Substitutions in a nanobody designed against a Nitrospirota FtrD-like protein

Target, a membrane iron-sulfur containing protein with an FtrD-like domain, from a Nitrospirota bacterium: MRLISLSILSILLLTACAKKPAYPDAPVSGKTITIDTKALKEEAPVFYSMRHKGKKIDFFVVKMKGEVQSYFDACAKCYPEKLGYRADKQYVICRKCGIRYSIESLKTGFGSCYPIALRGKTEGNRYLIDKKSVIEGEKLF

Starting binder, a 113-residue nanobody: QVQLQESGGGLVQPGGSLRLSCAASGTISNSILLGWYRQAPGKERELVASILSTGSAYYAESVEGRFTISRDNVKNTLYLQMNSLKPEDTAMYYCRDFVTDSWGQGTQVTVSS

Predicted structure:
């Protein structure tokens, strides 16, 4: 009886600690977020927050086969839970439903909980995201 | 449950324009994300454009600057304005509601001289 009670308490504590981490502020310059593409490692998502009217809007950038892509830290199904994704090796994992998506599949896949694409463009060694594009995702957060 | 129906496809010459519409039987305003996909013969279905309920749009590189996605939440309609059409744009075009994972039946776009 006591061992079962301790196990239940430990499980509850672990679930209560499964919160979204704080991310560094996005590198904003004027109207644009500017990310150095040479600082990005292949298949290693980098997460950022951008503040807008007291709300944090989270997104991540990732390099896949030399191409930089950006995604909101949210999907169309699980965004009400406000939990986003975690990275694990070559995968992103929805913190709500636990579904794993390979980073290679993020651009072309259409499963039920893929992260929502965020518009950006590469110019030389920089990846540019308009602040407006990020702000327009505020309902996801 | 949302039912989706595309219209506006057809045959057009290279450089021409078409406007696709997607009517929904529910409120499109209930969906945070809508989009257009296309499938050419012998190829996998690919995302063309998507739009958030706030109006933020994403485009595939192959259509950037030529296509414009928009939504009218009052009319429950999603649009795709396709300009400067190329033969490579020939495909069946589908609308999708990402929240319900609903798809339309498709509308054919053929770009041929």
């Amino acid at each position: 009886m006591r061992l079962i009670s301790l196990s239940i308490l430990s499980i509850l504590l672990l679930t209560a600690c499964a919160k979204k981490p704080a991310y560094p502020d996005a590198p904003v310059s004027g109207k644009t977020i500017t990310i150095d593409t040479k600082a990005l490692k292949e298949e290693a998502p980098v997460f950022y927050s951008m503040r807008h009217k007291g709300k944090k809007i989270d997104f991540f950038v990732v390099k896949m086969k030399g191409e930089v892509q950006s995604y909101f830290d949210a999907c169309a199904k699980c965004y009400p839970e406000k939990l986003g994704y975690r990275a694990d090796k070559q995968y992103v994992i929805c913190r709500k439903c636990g579904i794993r998506y390979s980073i290679e599949s993020l651009k072309t896949g259409f499963g039920s909980c893929y992260p929502i694409a965020l518009r950006g463009k590469t110019e030389g060694n920089r990846y540019l995201i308009d602040k407006k594009s990020v702000i327009e995702g505020e309902k996801l957060f | 449950q949302v039912q989706l129906q595309e219209s506006g496809g057809g045959l057009v010459q290279p450089g021409g324009s078409l406007r696709l519409s997607c009517a929904a039987s529910g409120t499109i305003s209930n969906s945070i994300l809508l989009g257009w996909y296309r499938q050419a013969p012998g190829k996998e279905r690919e995302l063309v454009a998507s739009i958030l309920s706030t109006g933020s749009a994403y485009y595939a590189e192959s259509v950037e600057g030529r296509f414009t996605i928009s939504r009218d939440n009052v009319k429950n309609t999603l649009y795709l304005q396709m300009n400067s059409l190329k033969p490579e744009d020939t495909a069946m075009y589908y609308c999708r509601d990402f929240v319900t994972d609903s798809w339309g039946q498709g509308t054919q776009v053929t770009v041929s001289s």

The target site consisted largely of loops, including A76, F110 to S112 and I116 to R119, together with helical residues such as Y79, E136, K139 and L140. Numbering runs sequentially along each chain rather than by an antibody scheme. All structures and binding outcomes described here were computed, not measured. Each variant was made from and compared with the reference, the best design up to that point.

When I32M was introduced into the starting design, predicted binding weakened. In CDR1, I32 had rested against target A76, Y79, K139 and L140, and methionine kept all of these but A76. The branched isoleucine probably fitted this largely nonpolar patch better than a flexible, linear chain.

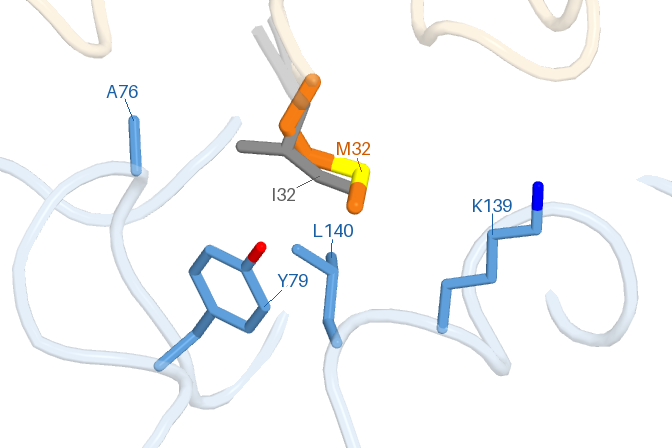
I32M beside target A76, Y79, K139 and L140, with the old side chain gray, the new one orange and target residues blue. Here and below, any dashes link polar atoms that lie close in one sampled model; the text counts only contacts that most of the models share.

Introducing S53D, S56D and R96M produced a steep decline in predicted binding. Binder S56 in CDR2 had hydrogen-bonded to target E136, and R96 in CDR3 to the backbone of target F110. The variant could not be placed reliably, so repulsion between the new aspartates and E136 remained only a possibility.

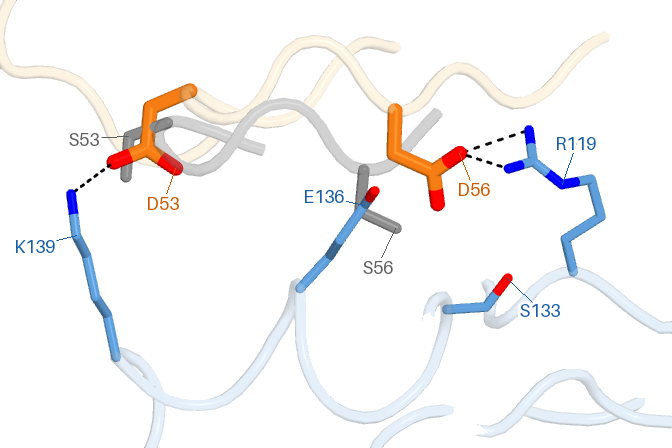
S56D and S53D with target R119, S133, E136 and K139.

Grafting T54S, Y58M and D101Y onto the reference greatly loosened its modelled grip. Binder M58 still lay against target A117 and R119, and Y101 gained hydrogen bonds to target K77 and S112. However, binder positions 32 and 54 lost their packing against target K139, and E64 its salt bridge to R119. These losses may have outweighed the gains.

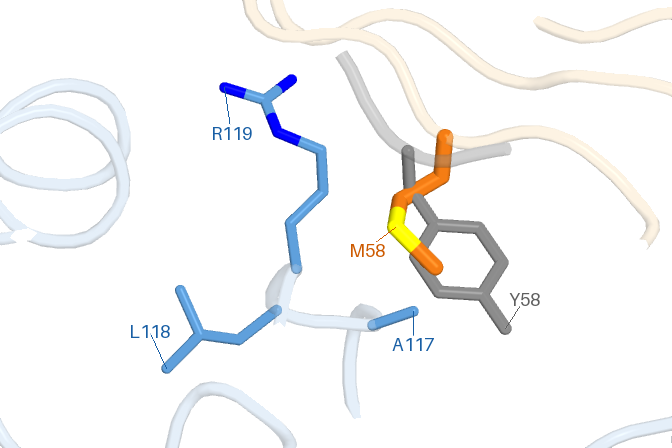
Y58M with target A117, L118 and R119.

When L52Q, G55R and R96L were introduced, predicted binding was much weaker. Binder L52 had grazed a mostly hydrophobic patch including target F72, I116 and L140, while G55 had no stable partner. Polar glutamine may have suited that patch poorly, but no dependable pose emerged to show the cause.

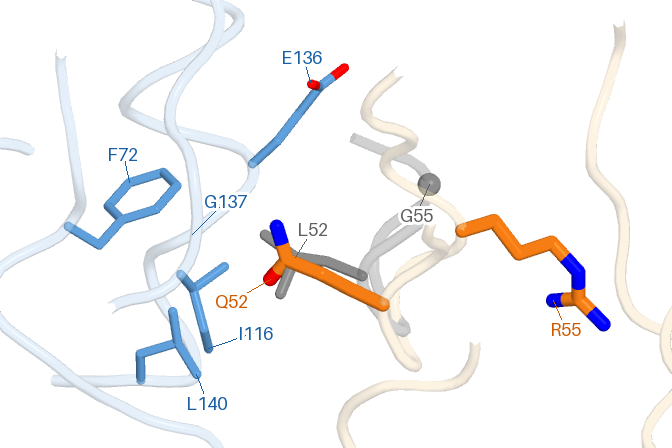
L52Q and G55R with target F72, I116, E136, G137 and L140.

Combining S53N with R96W gave a large drop in predicted binding. Binder position 53 remained marginal to target K139. Tryptophan lay across target F110, G111 and S112 without arginine's hydrogen bond to the F110 backbone, an exchange that may have been unfavorable.

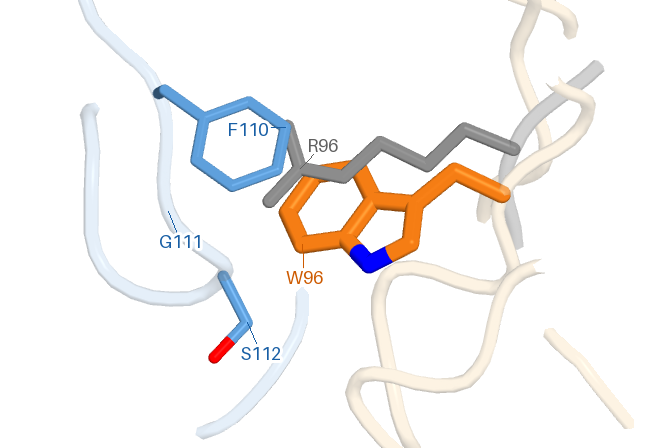
R96W with target F110, G111 and S112.

Placing L33S in the reference loosened its modelled grip sharply. The CDR1 leucine had nestled against target A76 and I116, whereas serine only brushed A76. The small polar side chain apparently left this hydrophobic surface uncovered.

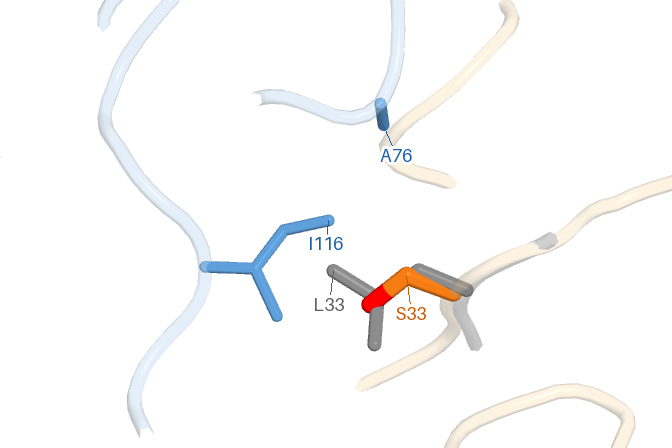
L33S with target A76 and I116.

When S53E, S56I and R96K were introduced, predicted binding fell steeply, and no reliable binding pose was found. Isoleucine could not reproduce the serine's hydrogen bond to target E136. Retaining a positive charge at binder position 96 was not enough to sustain this combination.

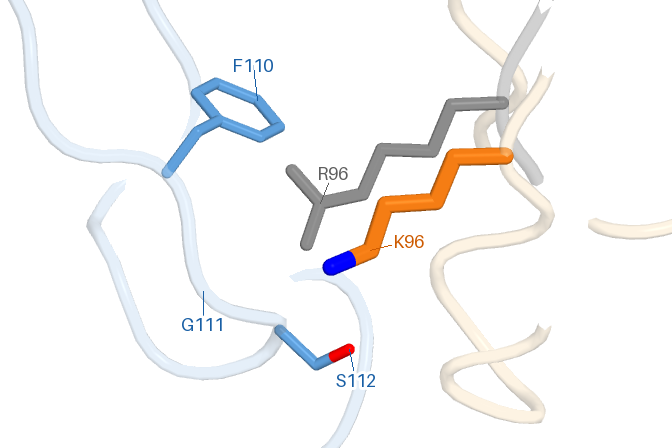
R96K with target F110, G111 and S112.

Introducing G55Y and R96S brought a decline in predicted binding. Binder Y55 found no consistent partner, and S96 only skimmed target F110, without the backbone hydrogen bond. Binder D101 gained contact with target G111 and hydrogen bonds to S112, which may have offset part of the loss.

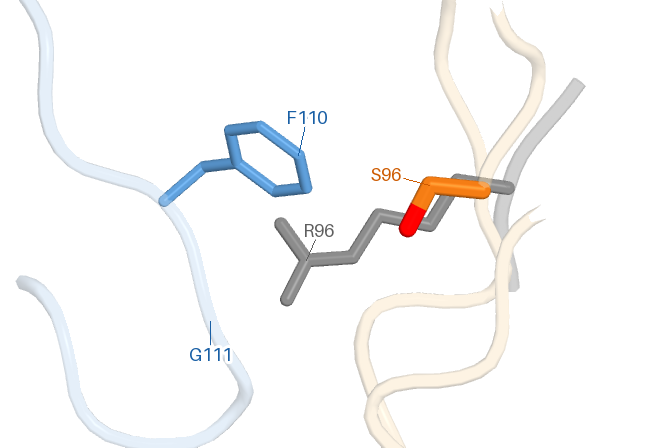
R96S with target F110 and G111.

Grafting S53L and S56Y onto the reference improved its modelled grip, and both were carried forward. Tyrosine gave up serine's hydrogen bond to target E136, but lay against R119, S133 and E136 and bonded to the R119 backbone. Binder T54 switched its hydrogen bond from the E136 backbone to the side chain, while binder I32 lost target K139 and E64 lost its salt bridge. With L53 scarcely reaching K139, the broad aromatic contact was the likelier contributor, although neither substitution was tested alone.

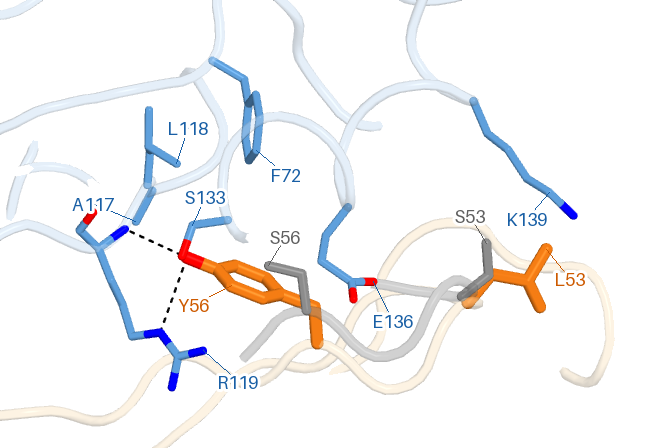
S56Y and S53L with target F72, R119, S133, E136 and K139.

When T54D was introduced into this new reference, predicted binding weakened greatly, and the variant had no trustworthy pose. Threonine had hydrogen-bonded to target E136. Aspartate presumably removed that donor and set one negative charge against another.

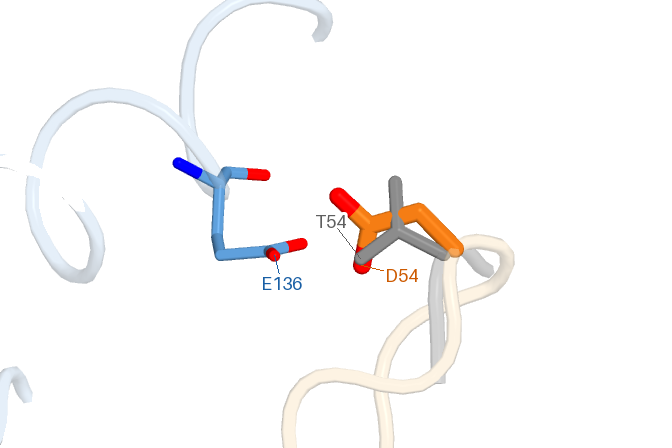
T54D, laid onto the earlier design's pose, with target E136.

Introducing L33H lowered predicted binding. Histidine stayed against target I116 but lost A76, suggesting that a flat, more polar ring matched this aliphatic pair less well than leucine. A regained hydrogen bond from binder T54 to the target E136 backbone did not compensate.

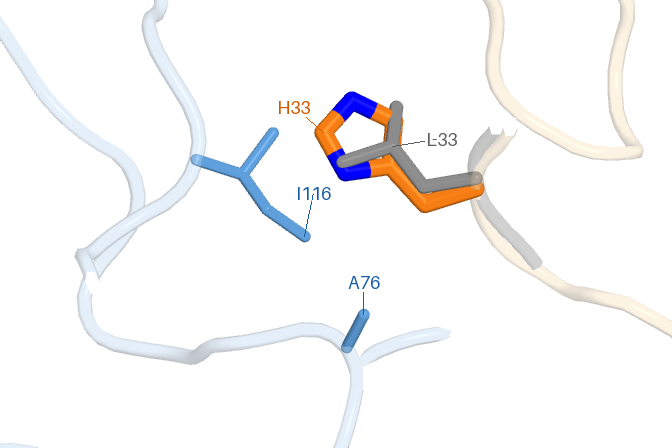
L33H with target A76 and I116.

Adding I32L and V99I loosened the modelled grip severely. Binder I32 had contacted target A76, Y79 and L140, and V99 in CDR3 had also met A76. Both substitutions preserved hydrophobicity, so shape around A76 may have mattered, but the variant's placement was too uncertain to tell.

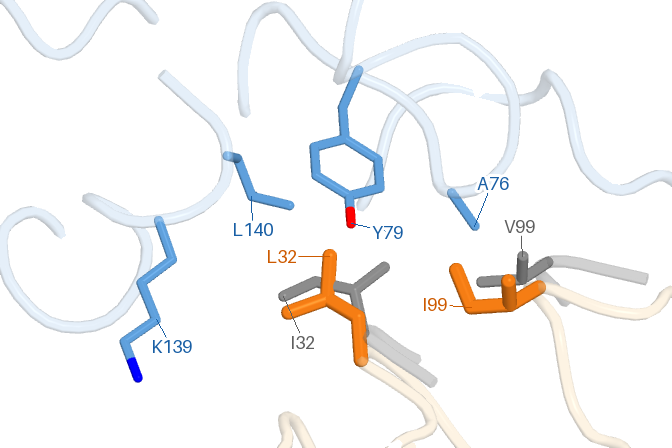
I32L and V99I with target A76, Y79, K139 and L140.

When V99E was introduced, predicted binding improved, and this variant became the reference. The side chain's contact shifted from target A76 to Y79. Glutamate's greater reach probably allowed this, and its charge may have suited the nearby target K77, although no salt bridge was seen.

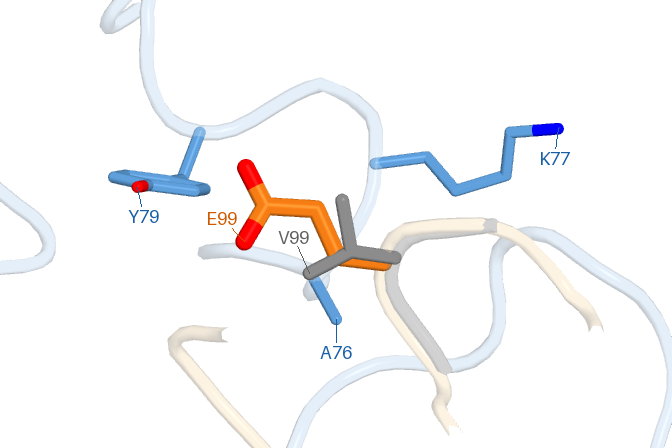
V99E with target A76, K77 and Y79.

Introducing A57T led to a decline in predicted binding. Alanine had made only glancing contact with target R119, whereas threonine hydrogen-bonded to it through the binder backbone. The contacts did not explain the decline.

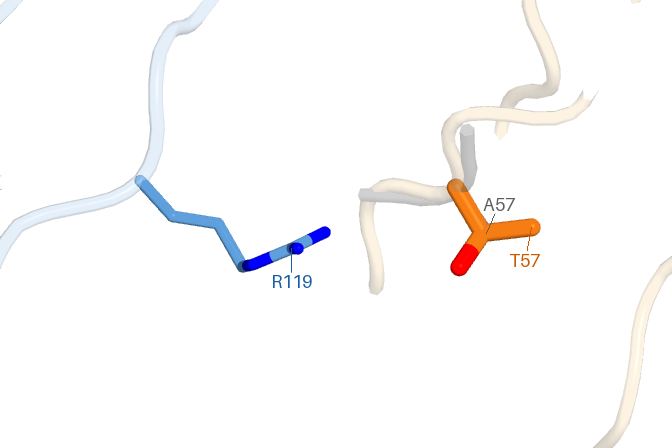
A57T with target R119.

Grafting L33I onto the reference loosened its modelled grip. Isoleucine met target A76 and I116 just as leucine had, so the contacts offered no explanation. Branching closer to the backbone may have altered the fit.

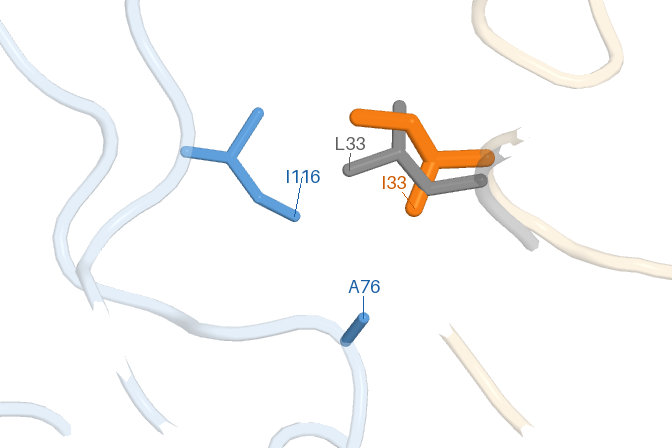
L33I with target A76 and I116.

When A57T, Y58N and R96V were introduced together, predicted binding improved, and all three were kept. The T57 backbone bonded to target R119, while N58 gave up tyrosine's contact with R119 and hydrogen-bonded to the backbone of target A117. Valine lost arginine's bonds to the backbone of target F110 and G111 and made no lasting contact. Elsewhere, binder I32 regained target K139, T54 settled against target E136, and E61 formed a salt bridge with target K107. Since A57T alone had been unfavorable, the gain apparently depended on one or both of its companions.

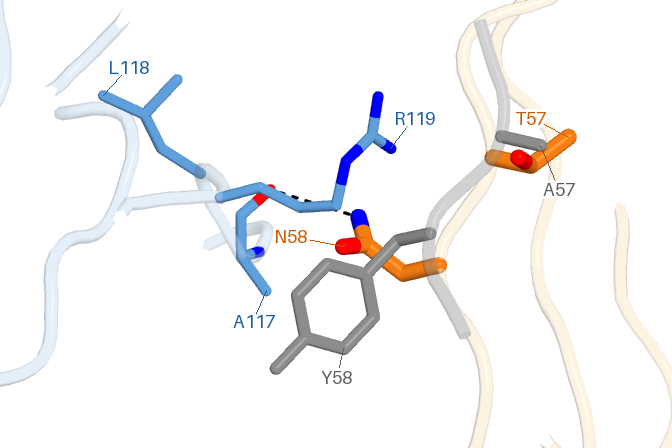
Y58N and A57T with target A117, L118 and R119.

Introducing Y56W reduced predicted binding. Tryptophan remained against target R119, S133 and E136, but lost the contact with F72 that tyrosine made in this reference, along with the hydrogen bond to the R119 backbone. The tyrosine hydroxyl therefore seemed more useful than a larger ring.

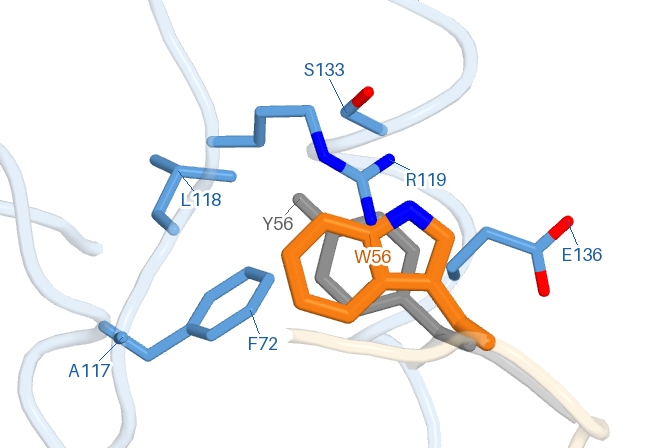
Y56W with target F72, R119, S133 and E136.

The best design overall carried S53L, S56Y, A57T, Y58N, R96V and V99E, and was predicted to bind far better than the start.

Its sequence: QVQLQESGGGLVQPGGSLRLSCAASGTISNSILLGWYRQAPGKERELVASILLTGYTNYAESVEGRFTISRDNVKNTLYLQMNSLKPEDTAMYYCVDFETDSWGQGTQVTVSS

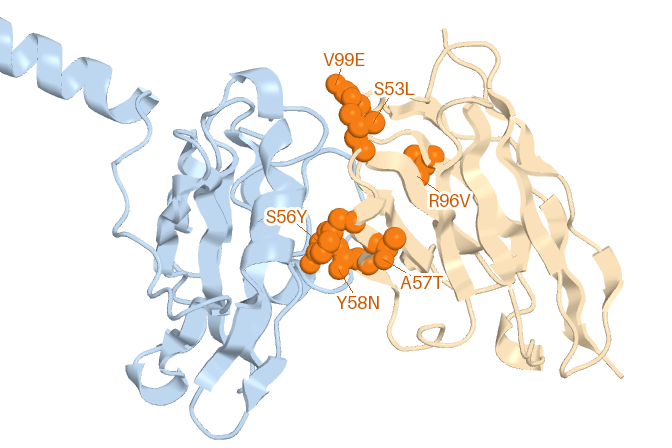
The whole final complex, with the target pale blue, the binder pale orange and side chains that differ from the start as orange spheres.

Taken together, the predictions favored precisely shaped aliphatic side chains in CDR1: isoleucine at 32 against target A76, Y79, K139 and L140, and leucine at 33 against A76 and I116. In CDR2 they favored a neutral hydrogen-bond donor at 54 for target E136, and a tyrosine at 56 that could both pack and bond to the target R119 backbone. Binder L53, T57 and N58, facing target K139, R119 and A117 respectively, were favored only within combinations.

In CDR3 the predictions preferred glutamate at 99, which hydrogen-bonded to target Y79 in the final model, while binder F98 and D101 engaged target S112. Framework residues Y37, R45 and W103 lay against target F110 but were never varied. Binder R96 proved dispensable in one combination, although every other variant replacing it fared worse. The predictions disfavored polar residues at 33, aspartate at 54, tryptophan in place of tyrosine at 56, and even the conservative hydrophobic exchanges tried at 32 and 33.